Engineer: The target is the PTS EIIA type-2 domain of the PTS system mannitol-specific EIICBA component from Buchnera aphidicola subsp. Acyrthosiphon pisum.

Its sequence is: FQLNEENIILNQYASNKEEAINIVGKHLVKQGYVKFDYIDSMLEREKMASTWLGESIALPHGTIEAKDSVLKTGIIFCQFPKGVRFGEDVDDIAYLVIGIAAKNNEHIMVVSNITNALDKKDTIQRLSHTTSIKEALSLLTME

The starting minibinder is: MSEEEEIFLYEAGKNLYRLQSKLIVKALLREARRSGSEEALREAREIQEELKNPSPESIRKVVKRWLKTQFYVTDEEFENFWRVYLRYSQ

Here is the predicted structure of the unmutated complex.
């Protein structure tokens, strides 16, 4: 899949992870990755087990039952500069909430792209605070 | 699959293990602190140290569990990924 500036949403606020998932899910719908019912599936999936990845990152995505609501593979990268709690600990704060839509057999590739792009401390810190969509895109697509 | 894509998957496997092992340790420490047991804290820290130098089978278990439980990756999909990972892990 391919990232461009339309996949990057900066400077968002959410008071809880459910609000953050709604924001990210609406962008997944707007960009044609998923049908509208995928948003409720993302909320349901988060209840089963948090999508907290660690290191300021959460990866909300839908349940397996919602696979037919995925129209194409992609992500929405959403920045929350004030953070949103996604994990069990009070300091499990996501500044980067990345909504995932993946068609059959593409889950590993999508996760691989995310984890490799974010493997550097400076990249996560810069992405958490940048006000430049072009900088964010460069950081996410830089090898 | 190209060699570049295979190296990419190898790096992803290393990154996933690193992230997941930290979460495992954090959860163990959280539970140990909640219990108030010094023995539980010592055991959690021993596991933390052991996870720094994992065997290949330990890496396989951690990554496989995460991919299957979080993203519903099938056994076939995981085994294809794992063959690539082993090739580059030596």

Analyst: All the structures and outcomes here are computed predictions, with no experimental measurement behind them.

Engineer: What happens with Trp66 to Tyr in the binder's third helix, together with Tyr72 to Glu in the following loop?

Analyst: The pair is predicted to improve binding and becomes the baseline. The smaller ring at 66 keeps target Leu53 but gives up Leu59 and Val111. Glu72 leaves target Thr63 and hydrogen bonds to the backbone of Ile64, despite the nearby negative charge of Glu65. This variant cannot tell us which substitution helps.

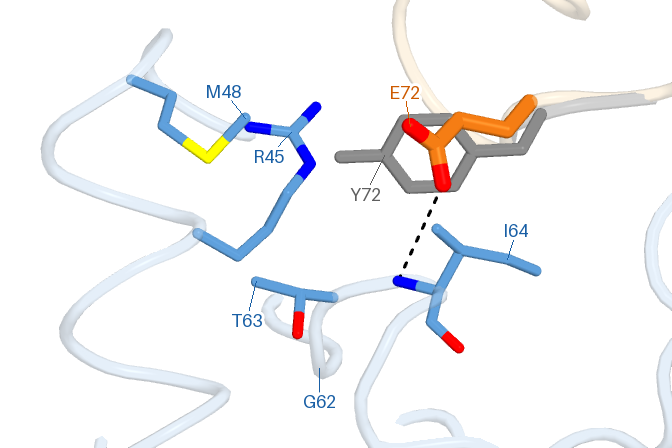
Tyr72 to Glu, with the old side chain gray, the new one orange, and target residues including Thr63 and Ile64 blue. In every panel, a dashed line is a polar contact in that particular model; a bond that most other predictions lack is treated as absent in the text.

Engineer: How about Leu23 to Val in the first helix?

Analyst: It is probably a poorer predicted binder, so Leu23 stays. Leucine rests against target Trp52 and Leu53, whereas valine only grazes them and Gly54. The shorter side chain may lack the reach to cover this hydrophobic patch.

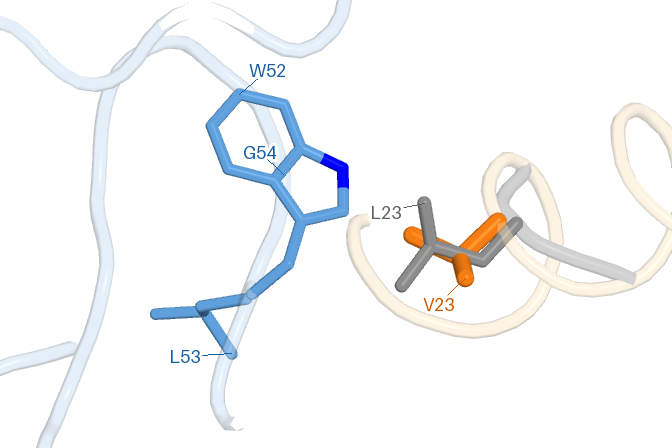
Leu23 to Val beside target Trp52, Leu53 and Gly54.

Engineer: And Thr69 to Trp in the third helix?

Analyst: Predicted binding is greatly reduced, and Thr69 remains. Threonine just brushes target Arg45, while tryptophan lies against Ala49. Elsewhere, binder Phe8, Leu23 and Arg30 lose contact with target Ser112, Leu53 and Glu88, respectively, suggesting that the bulky ring disturbs how the first helix sits.

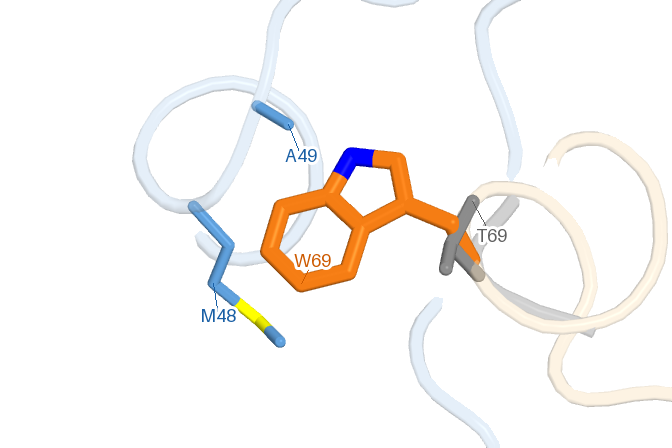
Thr69 to Trp near target Met48 and Ala49.

Engineer: What does Phe8 to Leu do in the first helix?

Analyst: It gives a better predicted binder and is carried forward. Leucine keeps the contact and backbone hydrogen bond with target Asn116 but drops Ser112 and Asn113. Binder Glu5 gains target Met109, while binder Ala12 loses its hydrogen bond to Asn116. A smaller side chain may settle more easily against this target helix, though the contacts offer no clear explanation.

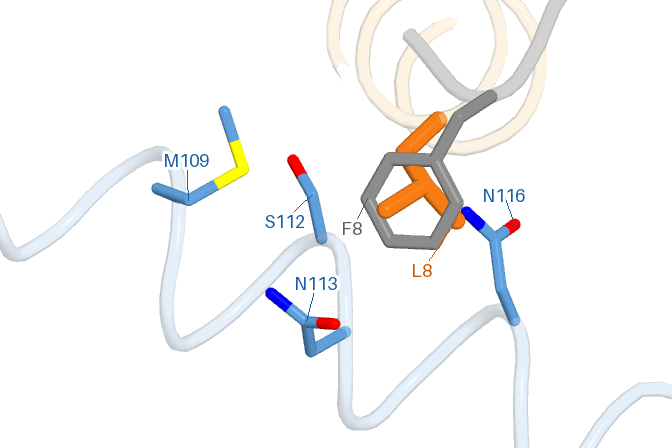
Phe8 to Leu with target Met109, Ser112, Asn113 and Asn116.

Engineer: Further along that helix, what about Arg18 to His?

Analyst: Predicted binding is essentially unchanged, so the baseline keeps arginine. Arg18 forms salt bridges with target Glu55 and Asp119, while histidine finds no lasting partner. Those bridges appear dispensable here.

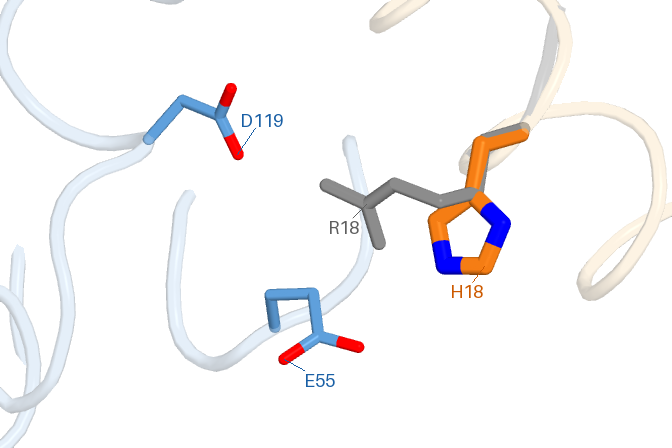
Arg18 to His with target Glu55 and Asp119.

Engineer: Suppose we combine Glu72 to Tyr with Phe81 to Leu in the fourth helix?

Analyst: That is predicted to impair binding severely, and neither is kept. Tyr72 touches target Arg45 and Ile64 but lacks glutamate's hydrogen bond to the backbone. Leu81 still meets target Ile108, with less surface to offer than the aromatic ring. Binder Leu16 and Leu23 also lose target Val111 and Leu53, respectively. This pair alone does not separate the causes.

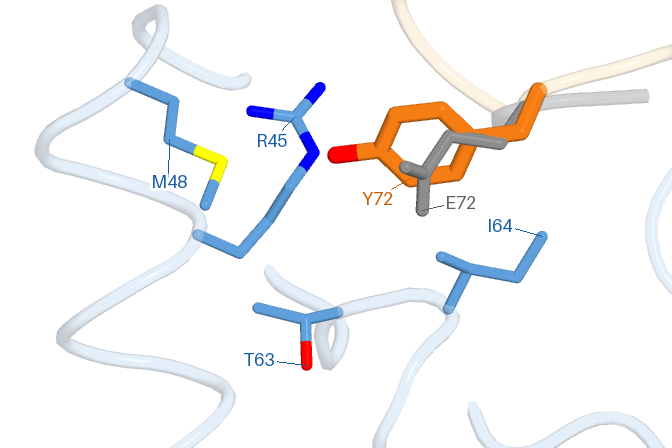
Glu72 to Tyr near target Arg45, Met48, Thr63 and Ile64.

Engineer: How does Val73 to Asn fare in the binder's loop?

Analyst: It leaves predicted binding about the same, and Val73 stays. Asparagine preserves valine's contact with target Ile108 and adds a hydrogen bond to His107. The cost of taking an amide out of water may offset that bond.

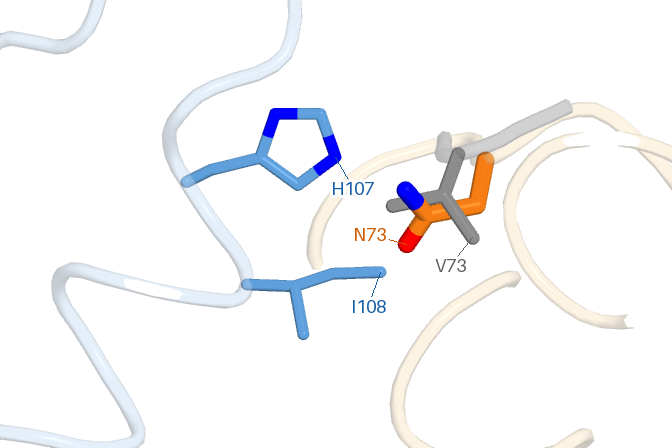
Val73 to Asn beside target His107 and Ile108.

Engineer: What about Ala12 to Leu plus Asn15 to Arg, both in the first helix?

Analyst: Predicted binding hardly moves, so the baseline holds. Position 12 adds target Val111 to its Ser112 contact, and Arg15 replaces a hydrogen bond to target Asp119 with a salt bridge. Meanwhile, binder Leu16 and Leu23 lose hydrophobic contacts, which may cancel any gain.

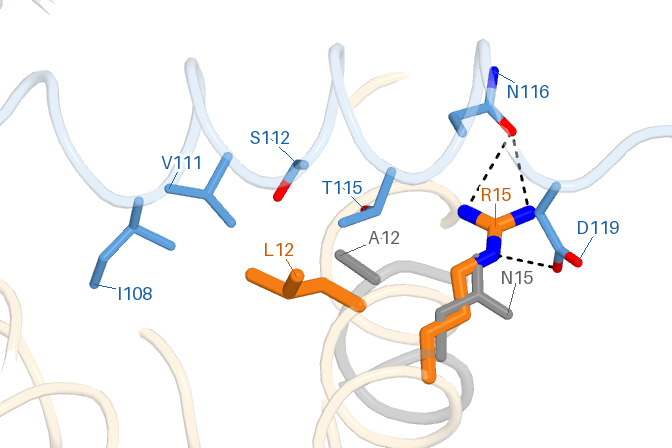
Ala12 to Leu and Asn15 to Arg with target Val111, Ser112, Asn116 and Asp119.

Engineer: And Asn15 to Trp together with Glu72 to Tyr?

Analyst: This variant is a poorer predicted binder and is set aside. Trp15 keeps a hydrogen bond to target Asp119 and reaches Leu53, Ile57 and Thr115, but loses the bond to Asn116. Tyr72 exchanges the hydrogen bond to target Ile64 for one to Arg45. The interface gains contacts, so added contact alone is a poor guide.

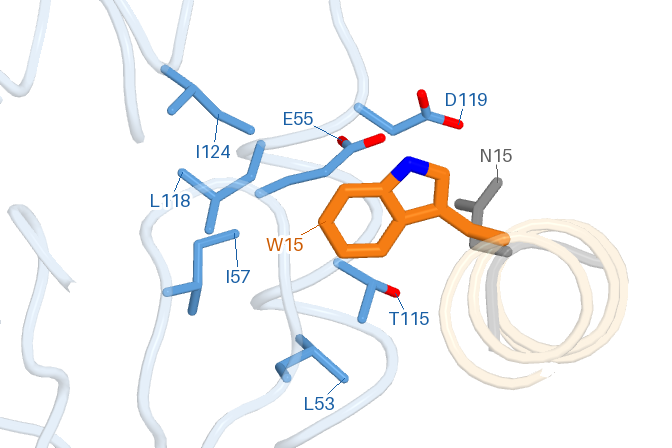
Asn15 to Trp among target Leu53, Ile57, Thr115 and Asp119.

Engineer: What does Ala12 to Leu do alone?

Analyst: Predicted binding is about unchanged, and alanine stays. Leucine extends beyond target Ser112 to Val111 and Thr115, but binder Leu16 loses Val111. One side chain seems to take over surface that its neighbor already covers.

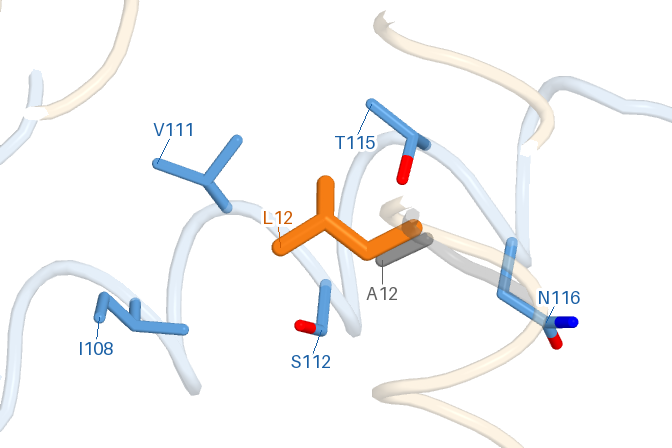
Ala12 to Leu facing target Val111, Ser112 and Thr115.

Engineer: And Leu9 to Ile, a helical turn earlier?

Analyst: There is no appreciable change in predicted binding, so Leu9 remains. Both isomers lie against target Met109, which seems indifferent to where the side chain branches.

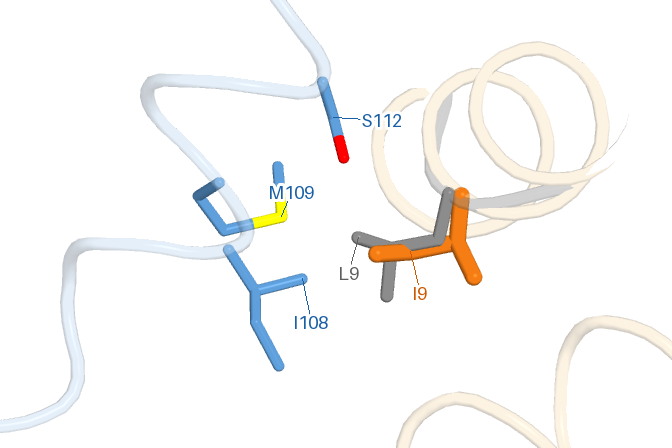
Leu9 to Ile near target Ile108, Met109 and Ser112.

Engineer: What about Glu77 to Gln in the fourth helix?

Analyst: It is a comparable predicted binder, and the baseline keeps Glu77. The acid and the similarly shaped amide both touch target Asn105, so that contact apparently needs no charge.

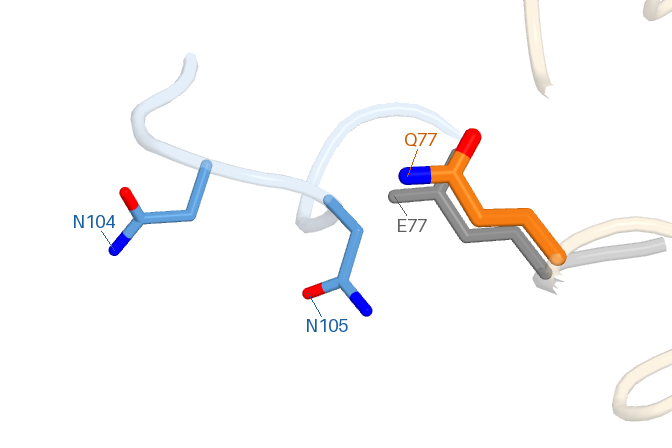
Glu77 to Gln beside target Asn104 and Asn105.

Engineer: How does Asn15 to Arg fare by itself?

Analyst: Predicted binding stays about level, and Asn15 is retained. Asparagine already hydrogen bonds to target Asn116 and Asp119. Arginine keeps the former bond, forms a salt bridge with Asp119 and touches Thr115, but ordering its long, flexible side chain may use up the benefit.

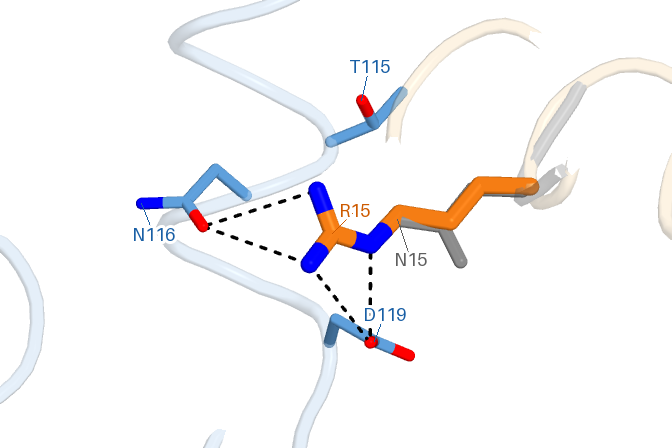
Asn15 to Arg with target Thr115, Asn116 and Asp119.

Engineer: And Glu72 to Tyr by itself?

Analyst: Predicted binding is effectively unchanged, so Glu72 stays. Tyrosine gives up the hydrogen bond to target Ile64, but bonds to Arg45 and removes the like charge near Glu65. This points to Phe81 to Leu and Asn15 to Trp as the likely causes of the earlier paired losses, although substitutions can interact. It also hints that Trp66 to Tyr drives the first variant's gain.

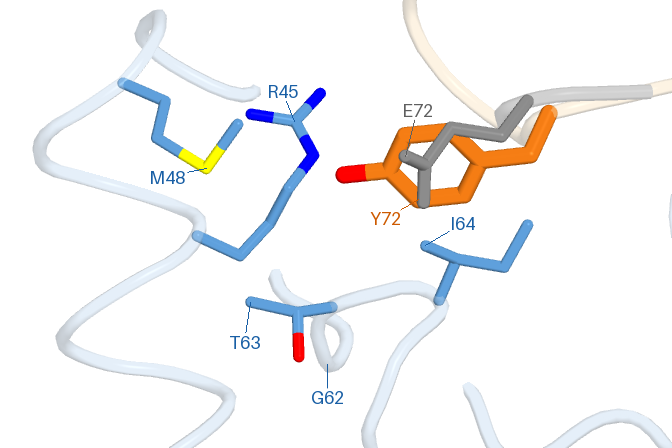
Glu72 to Tyr with target Arg45, Thr63 and Ile64.

Engineer: What happens with Glu4 to Lys, near the start of the first helix?

Analyst: Predicted binding is slightly improved, and this becomes the baseline. Glutamate has no stable target contact, and lysine only skims target Glu143. A more favorable charge near that acid is a plausible reason, even without a salt bridge.

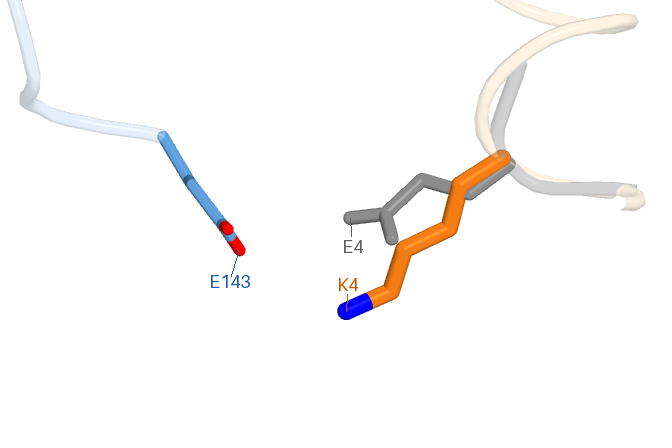
Glu4 to Lys near target Glu143.

Engineer: What about Phe81 to Ser?

Analyst: It is predicted to impair binding, so Phe81 stays. Serine still touches target Ile108 and hydrogen bonds to the backbone of Asn105, His107 and Ile108. However, binder Met1 and Glu5 lose target Met109, suggesting a shifted pose. Taken with the leucine variant, this implies that the large ring helps seat the binder against Ile108.

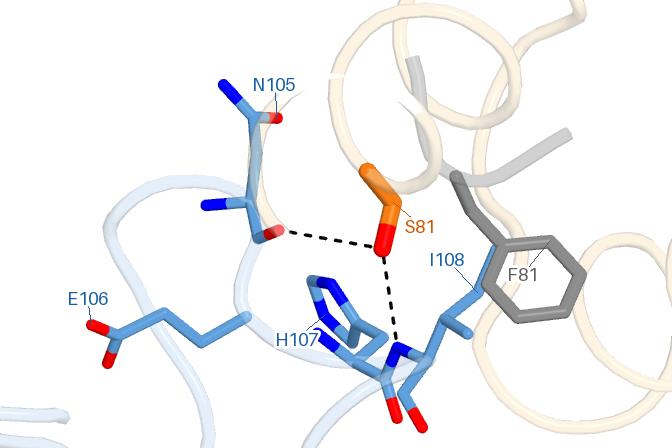
Phe81 to Ser near target Asn105, His107 and Ile108, with the old binder overlaid on the new pose.

Engineer: Back in the first helix, how does Leu9 to Phe do?

Analyst: Predicted binding is much the same, and leucine is kept. The ring retains target Met109 and adds Ile108 without evident benefit. As with isoleucine, the position seems to accept different hydrophobic shapes.

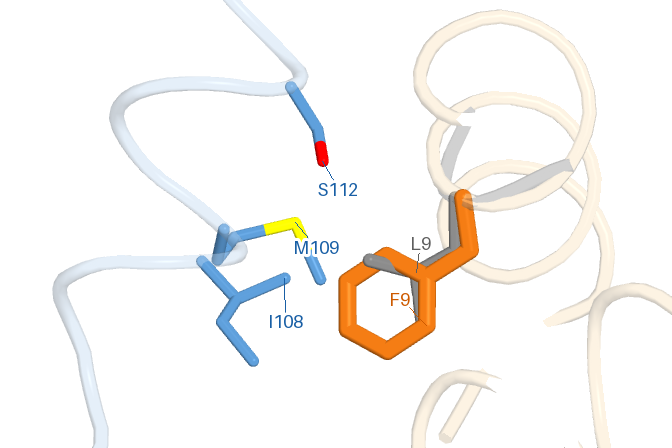
Leu9 to Phe beside target Ile108 and Met109.

Engineer: And Lys26 to Tyr in the first helix, with Glu77 to Thr in the fourth?

Analyst: Predicted binding is reduced, and neither is adopted. Lys26 forms salt bridges with target Asp89, Asp91 and Asp92, whereas neutral tyrosine makes no persistent contact. Position 77 moves from target Asn105 to Ile108. Losing the positive charge at that acidic loop is the likelier cause, though no variant isolates it.

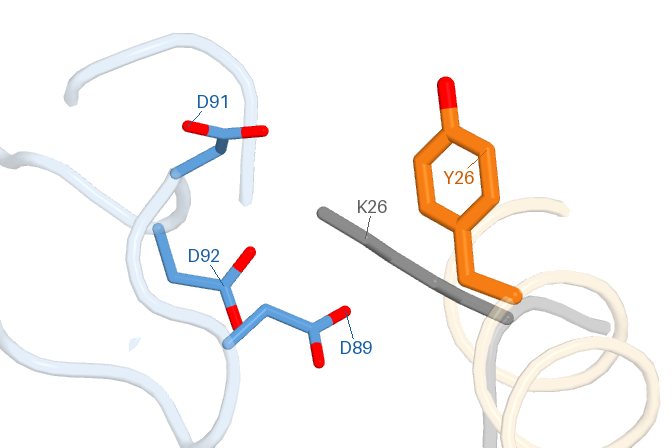
Lys26 to Tyr facing target Asp89, Asp91 and Asp92.

Engineer: What does Phe71 to Asn do in the third helix?

Analyst: It makes a poorer predicted binder, so Phe71 remains. The ring nestles among target His61, Ile100, His107 and Val111, while asparagine reaches only His107. Its new hydrogen bond there probably cannot compensate for leaving the pocket underfilled.

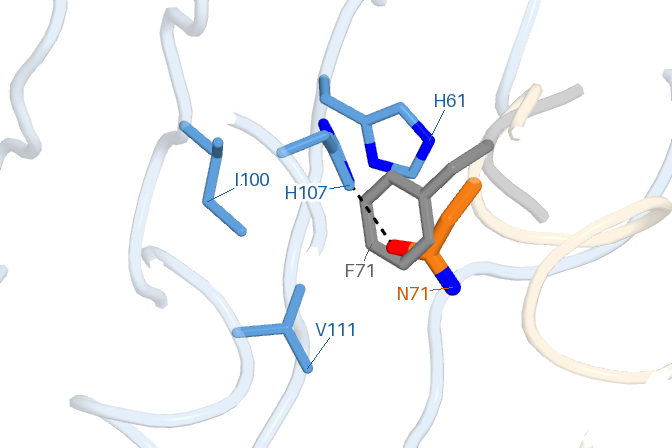
Phe71 to Asn among target His61, Ile100, His107 and Val111.

Engineer: Which design is best overall?

Analyst: The baseline carrying Glu4 to Lys, Phe8 to Leu, Trp66 to Tyr and Tyr72 to Glu. It is a far better predicted binder than the start, with a confidently modelled interface.

Its sequence is: MSEKEEILLYEAGKNLYRLQSKLIVKALLREARRSGSEEALREAREIQEELKNPSPESIRKVVKRYLKTQFEVTDEEFENFWRVYLRYSQ

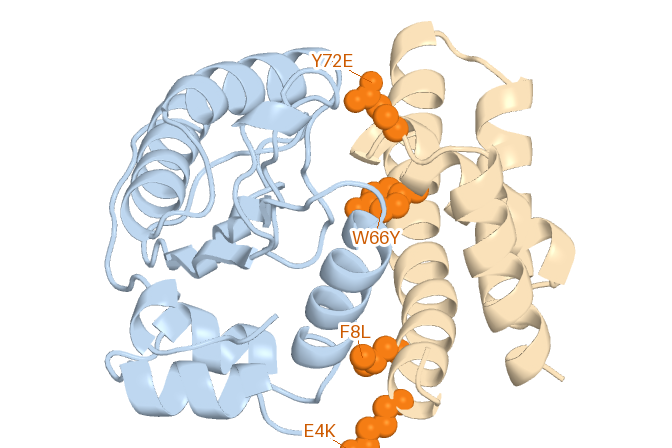
The final complex, with the target pale blue, the binder pale orange and side chains that differ from the start as orange spheres.

Engineer: So what does this target want from a binder?

Analyst: The predictions favor well-fitted hydrophobic side chains: binder Phe71 in the pocket by target His61 and Val111, Phe81 against target Ile108, and probably Leu23 reaching target Trp52 and Leu53. Larger is not always better, since leucine is preferred to phenylalanine at binder position 8, and possibly tyrosine to tryptophan at 66.

They also appear to favor positive charge at binder position 26, facing the target's acidic loop, and slightly at position 4, although the salt bridges of binder Arg18 seem optional. Binder positions 9, 12, 72, 73 and 77 tolerate the single substitutions tried, and position 15 accepts asparagine or arginine.

They argue against tryptophan at binder position 69 and probably at 15, and against trading the aromatic rings at 71 and 81 for smaller side chains, even ones that add hydrogen bonds.